# Reading an interface through substitutions in a minibinder

The target was a bacterial DUF5615 domain-containing protein, possibly represented by just one of its domains.

Target sequence: MNLRFLIDEDLPRSTAKMLAASGYGALDVRDIGLRGAKDREIFAYACQRNTVIVTADIGFASLGYLSFVSHAGIILLRLPAGISIKETNEILLLALRNLSGKEIANNIIVVDQRKIRIRRRKVR

Starting binder sequence: SRREFIERLAREAFENERALKAFLVLARDSDDVSELRREFIERLERDPDDEIFGYSRAELIEFLRQ

This is the structural model for those sequences.
């Protein structure tokens, strides 16, 4: 099954391109009229389109509706300042190769240089 | 416009789970669409013991009133 991603504007434009070249569906928020959009607007779009959000913005982890509204998942990249675009994209792609859509759905996946952590949503 | 988009989501929400989810996120705690939110709650209250797409209507009402 082919995962689809919505890439937040705090990530490189090449990130969506790399995912598309790797066989995923991927859109950058800047290319679909969501540049500067609030986190709730990006989340609503992702829910409507059933896409996984990829972001470096910790604010997505604090959205109050994550425990109630089901979603395709959120990948939160926690990477050090000064990390290169190439390293960012490589870390993301490696993480996706080790995750299934089932593991991602409804969850916040926290990825850093060393590991993948899954913050699971409480089931209703 | 934003209001027109949210209004369309409300009309589709009972037939389209993705529209329901987007409506919940955009309409909760949004003063510019308070009447649309109230109207949607009234529709939910017509059968409060039922579910829609696995959501309890009572839980949806509670969520929207926050």
């Amino acid at each position: 099954m082919n995962l689809r991603f919505l890439i937040d504007e705090d990530l490189p434009r090449s990130t969506a391109k790399m995912l598309a070249a790797s066989g995923y569906g991927a859109l950058d928020v800047r290319d679909i009229g969501l540049r500067g959009a609030k986190d709730r607007e990006i989340f609503a779009y992702a829910c409507q389109r059933n896409t996984v959000i990829v972001t470096a913005d910790i604010g997505f982890a604090s959205l109050g509706y994550l425990s109630f509204v089901s979603h395709a998942g959120i990948i939160l990249l926690r990477l050090p300042a000064g990390i290169s675009i190439k390293e960012t994209n490589e870390i993301l792609l490696l993480a996706l190769r080790n995750l299934s859509g089932k593991e991602i759905a409804n969850n916040i996946i926290v990825v850093d240089q060393r590991k993948i952590r899954i913050r699971r949503r409480k089931v209703r | 416009s934003r209001r027109e988009f949210i209004e369309r989501l409300a009309r589709e929400a009972f037939e389209n789970e993705r529209a329901l989810k987007a409506f919940l996120v955009l309409a909760r705690d949004s003063d510019d669409v308070s009447e649309l939110r109230r109207e949607f709650i009234e529709r939910l209250e017509r059968d409060p013991d039922d579910e829609i797409f696995g959501y309890s209507r009572a839980e949806l009402i509670e969520f929207l009133r926050q």

All structures and binding effects described here were inferred by computation, not observed in experiments.

## 1. R8S and L24F

When introduced into this binder, R8S and L24F were predicted to impair binding severely. In the parent, here the starting design, Arg8 in helix 1 made no lasting contact with the target, while Leu24 in helix 2 rested against target Val69. The mutant could not be placed on the target with confidence. A rigid phenylalanine ring may have crowded Val69, or serine, a poor helix former, may have unsettled helix 1. The effects could not be separated, and neither substitution was kept.

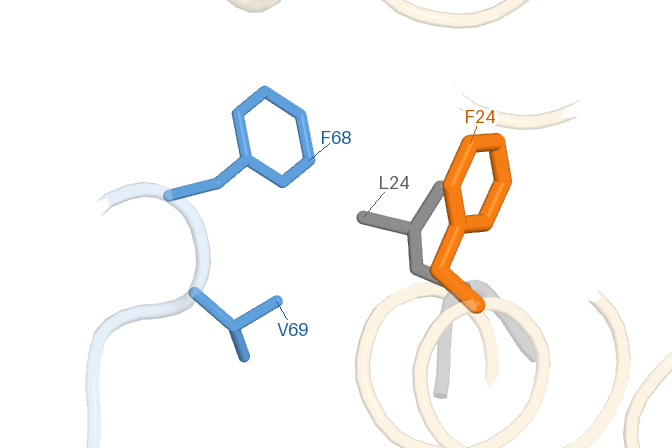
L24F is shown near target Phe68 and Val69, with the old side chain in gray, the new one in orange and the target's residues in blue. These views use one predicted model apiece and draw its polar contacts as dashes; a bond that most other predictions lack is treated as absent in the text.

## 2. L26F and E59K

If L26F and E59K were applied together, binding was expected to go down sharply. Binder Leu26 in helix 2 had lain against Glu41 and Ala44 on a target helix. Binder Glu59 in helix 4 had touched target Phe68 and formed a salt bridge with target Arg124. No reliable complex emerged for the mutant. Lysine would replace that attraction with repulsion, and phenylalanine might fit poorly against the helix, so either could have been responsible. The parent stayed.

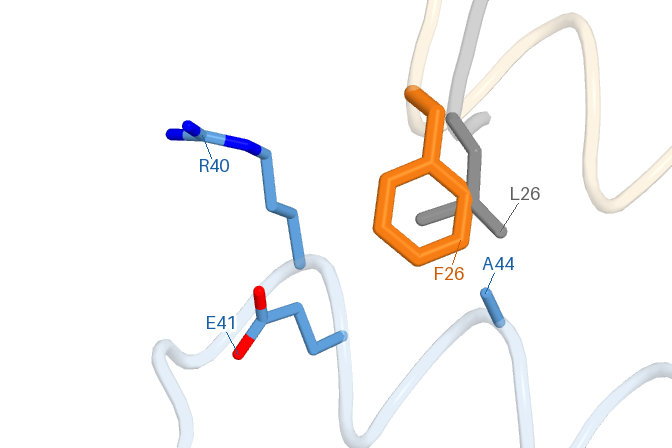
L26F is shown beside target Arg40, Glu41 and Ala44.

## 3. F63H

F63H made predicted binding much weaker. Phe63, in binder helix 4, had nestled against the target's aromatic Tyr65 and Phe68, and with histidine the binding arrangement became uncertain. Histidine is also a ring, but it is smaller and much more polar, and it probably covered this hydrophobic patch poorly. Phe63 was retained.

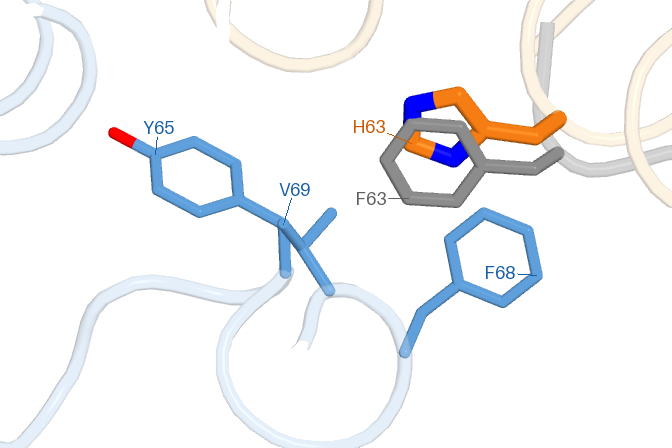
F63H is shown with target Tyr65, Phe68 and Val69.

## 4. Y55H

Once introduced, Y55H was predicted to impair binding greatly. From a binder loop, Tyr55 had leaned on target Phe68 and hydrogen-bonded to both the backbone and the side chain of target Ser70. The mutant had no dependable bound structure. Histidine can form hydrogen bonds, but it plausibly lacked the reach to make these while also covering Phe68. Tyr55 stayed in place.

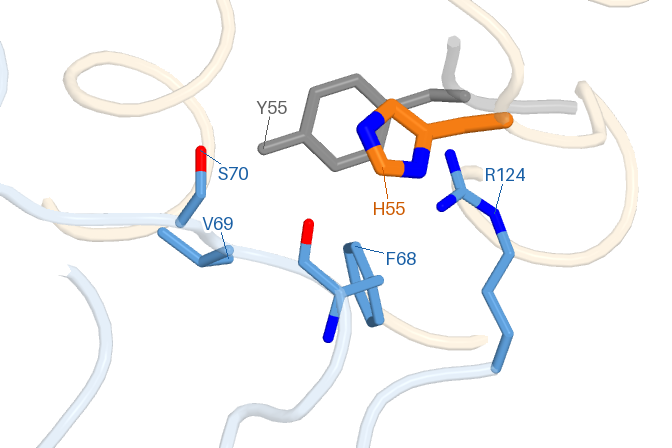
Y55H is shown among target Phe68, Val69, Ser70 and Arg124.

## 5. K21N

If K21N was applied, binding was expected to go up substantially. Lys21, in binder helix 2, had touched target Cys47 and Val69 and hydrogen-bonded to the backbone of Ser70. Asn21 preserved all of this and also fitted against Ser70. Elsewhere, binder Ala22 reached target Gln48, and binder Phe63 reached Val69.

A short, neutral amide may have let the proteins settle closer together while sparing the cost of partly burying a long, charged side chain. This mutant became the parent.

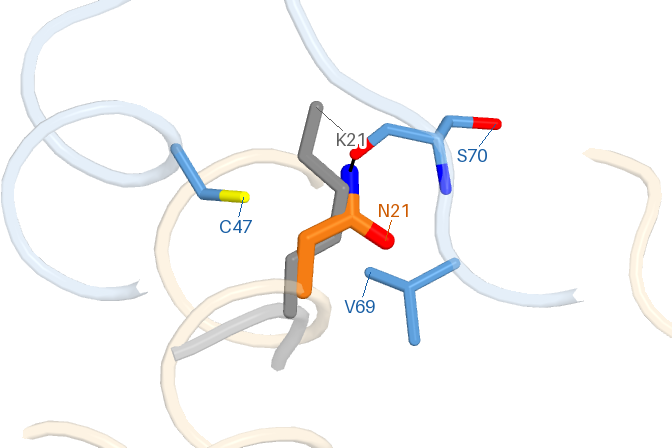
K21N is shown next to target Cys47, Val69 and Ser70.

## 6. F63Y

F63Y made predicted binding essentially no different. Binder Tyr63 met target Tyr65, Phe68 and Val69 just as phenylalanine had, although binder Ala22 lost touch with target Gln48. Set beside the histidine mutant, this suggested that the site needed a six-membered aromatic ring and could tolerate an added hydroxyl. The parent kept Phe63.

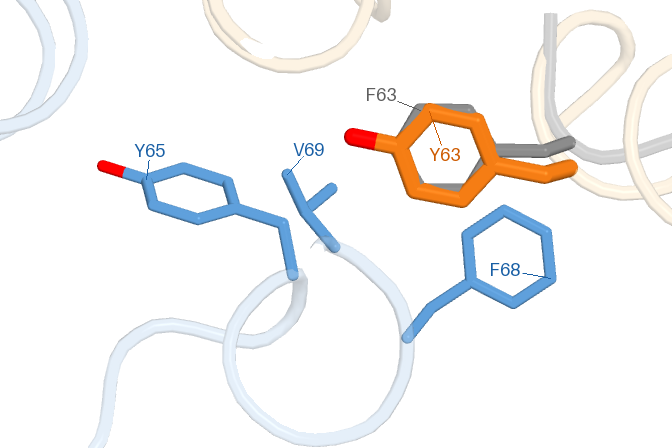
F63Y is shown against target Tyr65, Phe68 and Val69.

## 7. V25I and E59R

When introduced together, V25I and E59R were predicted to impair binding heavily. Val25, in binder helix 2, sat at the center of the interface, surrounded by target Arg40, Phe43, Ala44, Tyr65 and Val69. Ile25 kept those neighbors and added Cys47, but binder Asn21 lost its own contact with Cys47. Binder Arg59 touched target Phe68 as glutamate had, and the earlier salt bridge was already absent in this parent.

Isoleucine's extra carbon may have overfilled a snug site, or a positive charge at position 59 may have been unwelcome near target Arg124. Neither was tested alone, and both were dropped.

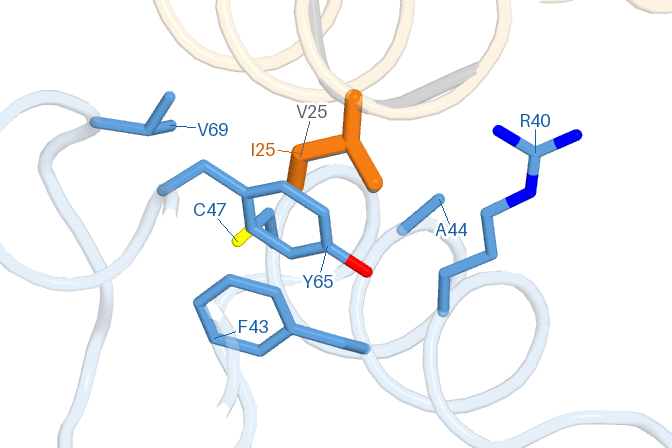
V25I is shown amid target Arg40, Phe43, Ala44, Cys47, Tyr65 and Val69.

## 8. E59D

If E59D was applied, binding was expected to stay about flat. Binder Asp59 still touched target Phe68 despite being a carbon shorter. Exact length therefore seemed unimportant here as long as the side chain remained acidic. The parent was unchanged.

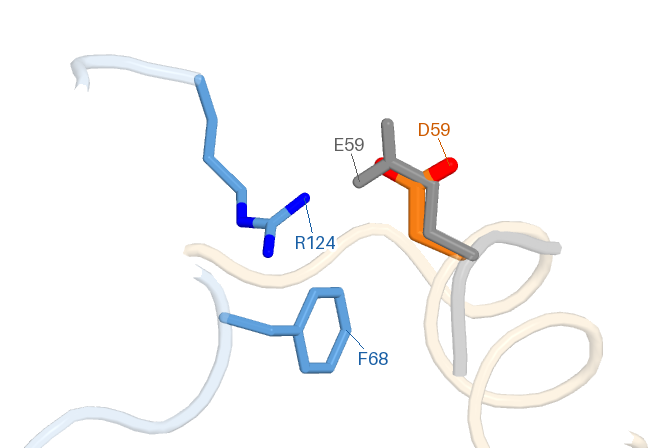
E59D is shown near target Phe68 and Arg124.

## 9. F5K and R28K

F5K and R28K together made predicted binding far weaker. Phe5, in binder helix 1, had only grazed target Gln48, and Arg28, in the loop after helix 2, had hydrogen-bonded through its own backbone to target Arg40. The mutant's position on the target could not be settled.

Those contacts did not readily explain so large a loss, since lysine offers the same backbone and charge as arginine. Removing the ring at position 5 might have disturbed the binder's own core, but that was not isolated. Both substitutions were discarded.

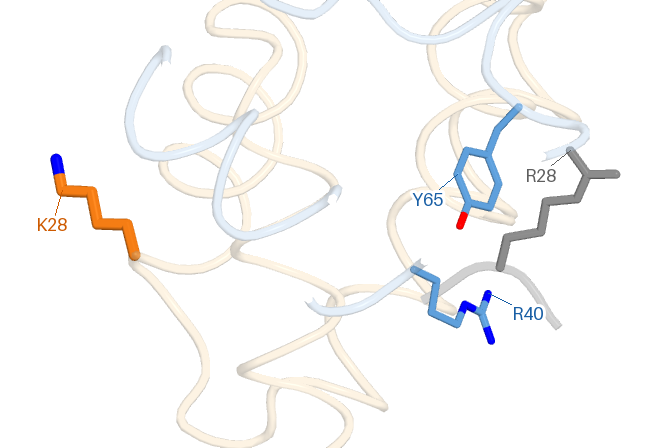
R28K is shown near target Arg40 and Tyr65, with the mutant laid onto the parent's pose.

## 10. R28G and F63Y

When introduced into the parent, R28G and F63Y were predicted to have little net effect on binding. Gly28 lost the backbone hydrogen bond to target Arg40, but neighboring binder Asp29 gained a salt bridge to that residue, and binder Arg2 no longer sat near its like charge. Binder Tyr63 stayed against target Tyr65 and Phe68 but lost Val69.

Since F63Y alone had been neutral, arginine appeared dispensable at position 28, perhaps because the loop found another way to hold Arg40. Neither substitution was carried forward.

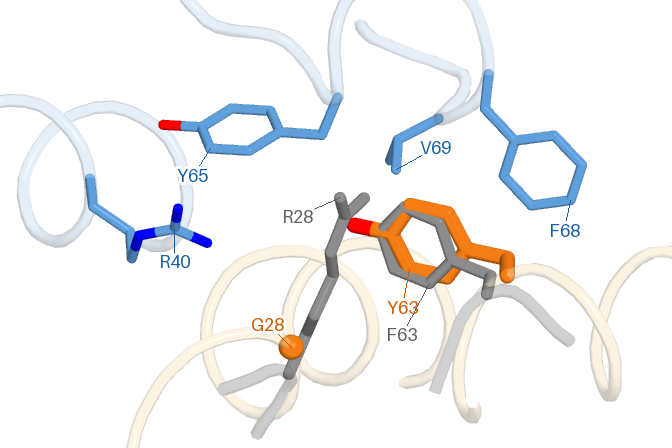
R28G and F63Y are shown with target Arg40, Tyr65, Phe68 and Val69.

## 11. R18N

If R18N was applied, binding was expected to go up. Arg18, in binder helix 2, had contacted target Gln48 and Asn50, but it also brought its positive charge close to target Arg4. Asn18 kept only the contact with Gln48. Relief from repulsion probably outweighed the lost surface, an example of how a smaller footprint can be the better one. This mutant became the parent.

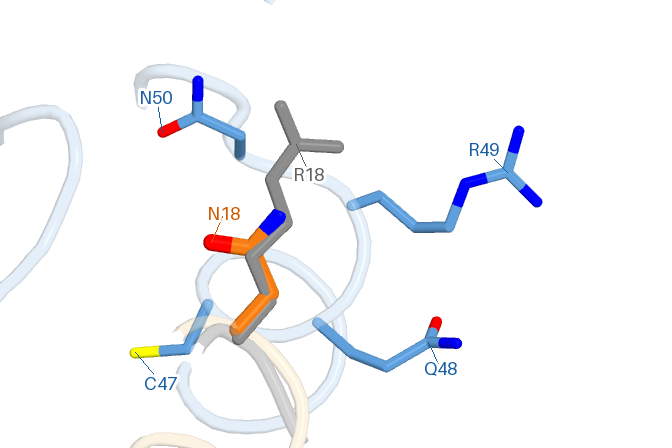
R18N is shown beside target Cys47, Gln48, Arg49 and Asn50.

## 12. L26H

L26H made predicted binding weaker. Binder His26 touched target Ala44, as leucine had in this parent, but the hydrogen bonds to target Arg40 from binder Ser30 and from the backbones of binder Val25 and Arg28 disappeared. A polar ring probably suited alanine's methyl group less well, and it may also have shifted the end of helix 2 and the following loop. Leu26 was kept.

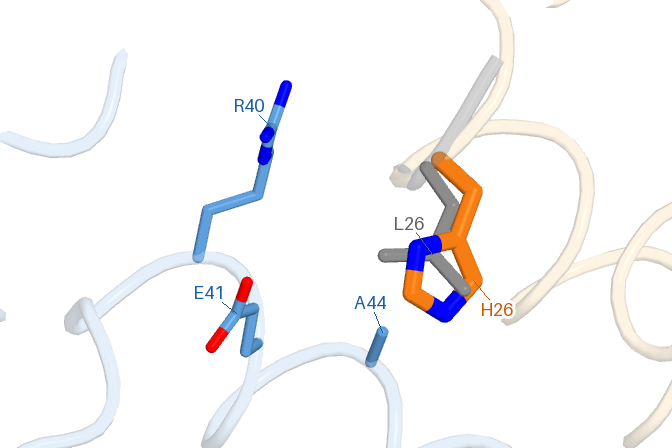
L26H is shown with target Arg40, Glu41 and Ala44.

## 13. L26Q

When introduced into this binder, L26Q was predicted to impair binding. Gln26 remained against target Ala44 and even gained a hydrogen bond from its backbone to target Arg40. Disruption around Arg40 thus could not explain both this result and the histidine one. The likelier common cause was a polar side chain where leucine had provided hydrophobic cover for Ala44. The parent stayed.

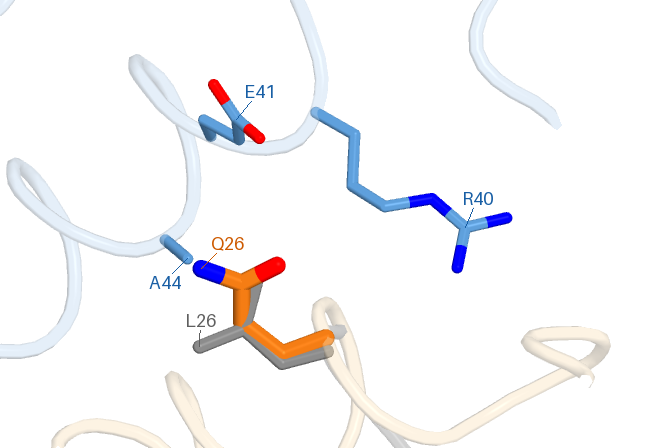
L26Q is shown alongside target Arg40, Glu41 and Ala44.

## 14. F5W and R28H

If F5W and R28H were applied together, binding was expected to go up. Binder Phe5 had reached only target Gln48, whereas Trp5 spread across Glu41, Ala44 and Tyr45 and hydrogen-bonded to Gln48. Binder His28 preserved the backbone hydrogen bond to target Arg40, and binder Leu26 gained contact with Arg40 and Glu41.

Tryptophan offers both a broad face and an NH donor, which plausibly suited this partly polar helix surface. Histidine may also have helped by reducing positive charge near Arg40, so the gain could not be assigned to either alone. Both were carried into the new parent.

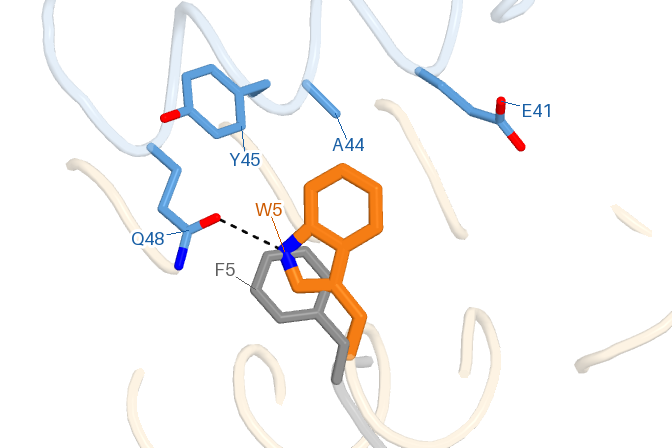
F5W is shown against target Glu41, Ala44, Tyr45 and Gln48.

## 15. S30A

S30A made predicted binding no different to speak of. Ser30, in the binder loop after helix 2, had hydrogen-bonded to target Arg40, which Ala30 merely brushed. The bond was apparently worth little, perhaps because water could replace it or because the binder's backbone already engaged Arg40. The parent kept serine.

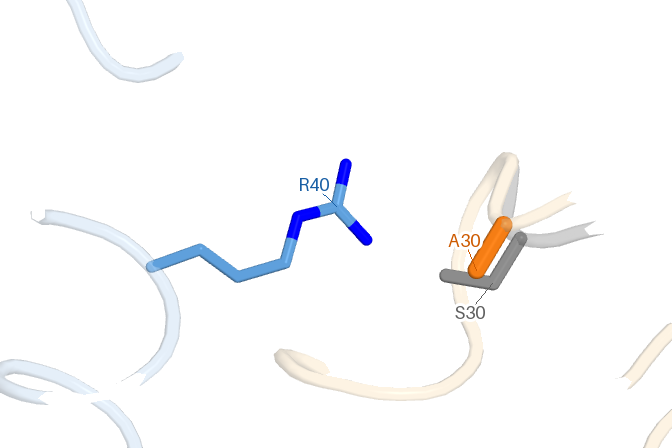
S30A is shown next to target Arg40.

## 16. E17K

Once introduced, E17K was predicted to have almost no effect on binding. Neither Glu17 nor Lys17, in binder helix 2, made a persistent contact with the target, which probably explained why even a charge reversal was tolerated. The substitution was not adopted.

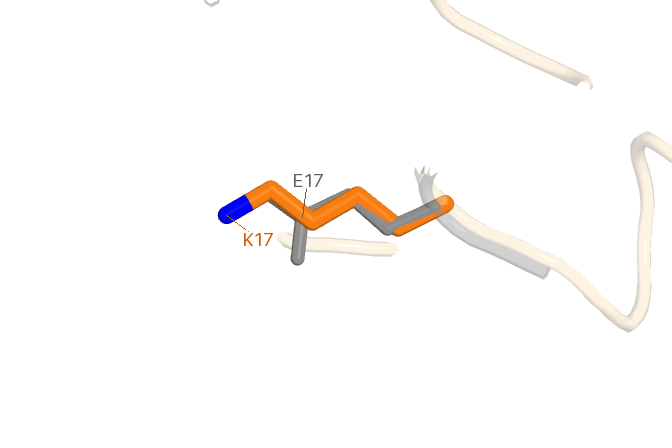
E17K is shown with no target residue close enough to be drawn.

## The best design and what the target favored

The best design was mutant 14, carrying F5W, R18N, K21N and R28H. Its interface was modelled with confidence, and its predicted binding was far better than that of the starting design.

Final binder sequence: SRREWIERLAREAFENENALNAFLVLAHDSDDVSELRREFIERLERDPDDEIFGYSRAELIEFLRQ

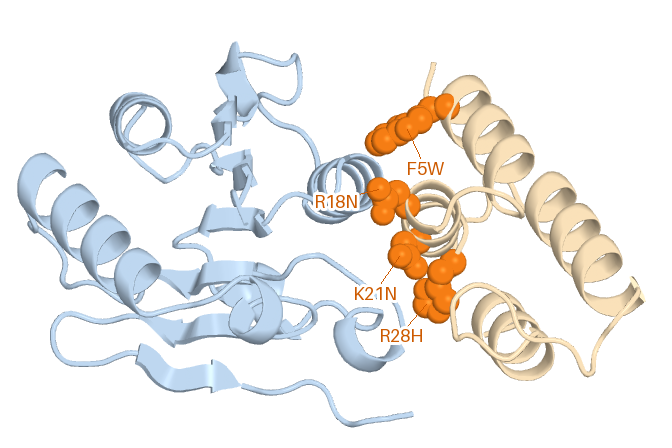
The whole final complex is shown with the target in pale blue, the binder in pale orange and the side chains that differ from the start as orange spheres.

The predictions favored a hydrophobic center built on binder helix 2, with Val25 among target Phe43, Ala44, Tyr65 and Val69, flanked by Leu24 on Val69 and Leu26 on Ala44. The target's Tyr65, Phe68 and Val69 patch was best served by phenylalanine or tyrosine at binder position 63, together with Tyr55, which linked Phe68 to the Ser70 backbone. Leu60 and an acidic residue at position 59 also lay against Phe68.

Around that center, the predictions favored short, neutral asparagines at binder positions 21 and 18, the first against target Cys47, Val69 and Ser70, the second beside Gln48. Tryptophan at position 5, introduced with His28, extended the interface along the target helix from Glu41 to Gln48. Target Arg40 was held largely by the binder's backbone, and positions 17 and 30 tolerated the changes tried.

The predictions argued against histidine at binder positions 55 and 63, polar side chains at 26, and long, positively charged ones at 18 and 21. Larger residues at 24, 25 and 26, a positive charge at 59 and lysine at 5 also called for caution, although each was tested only alongside another substitution.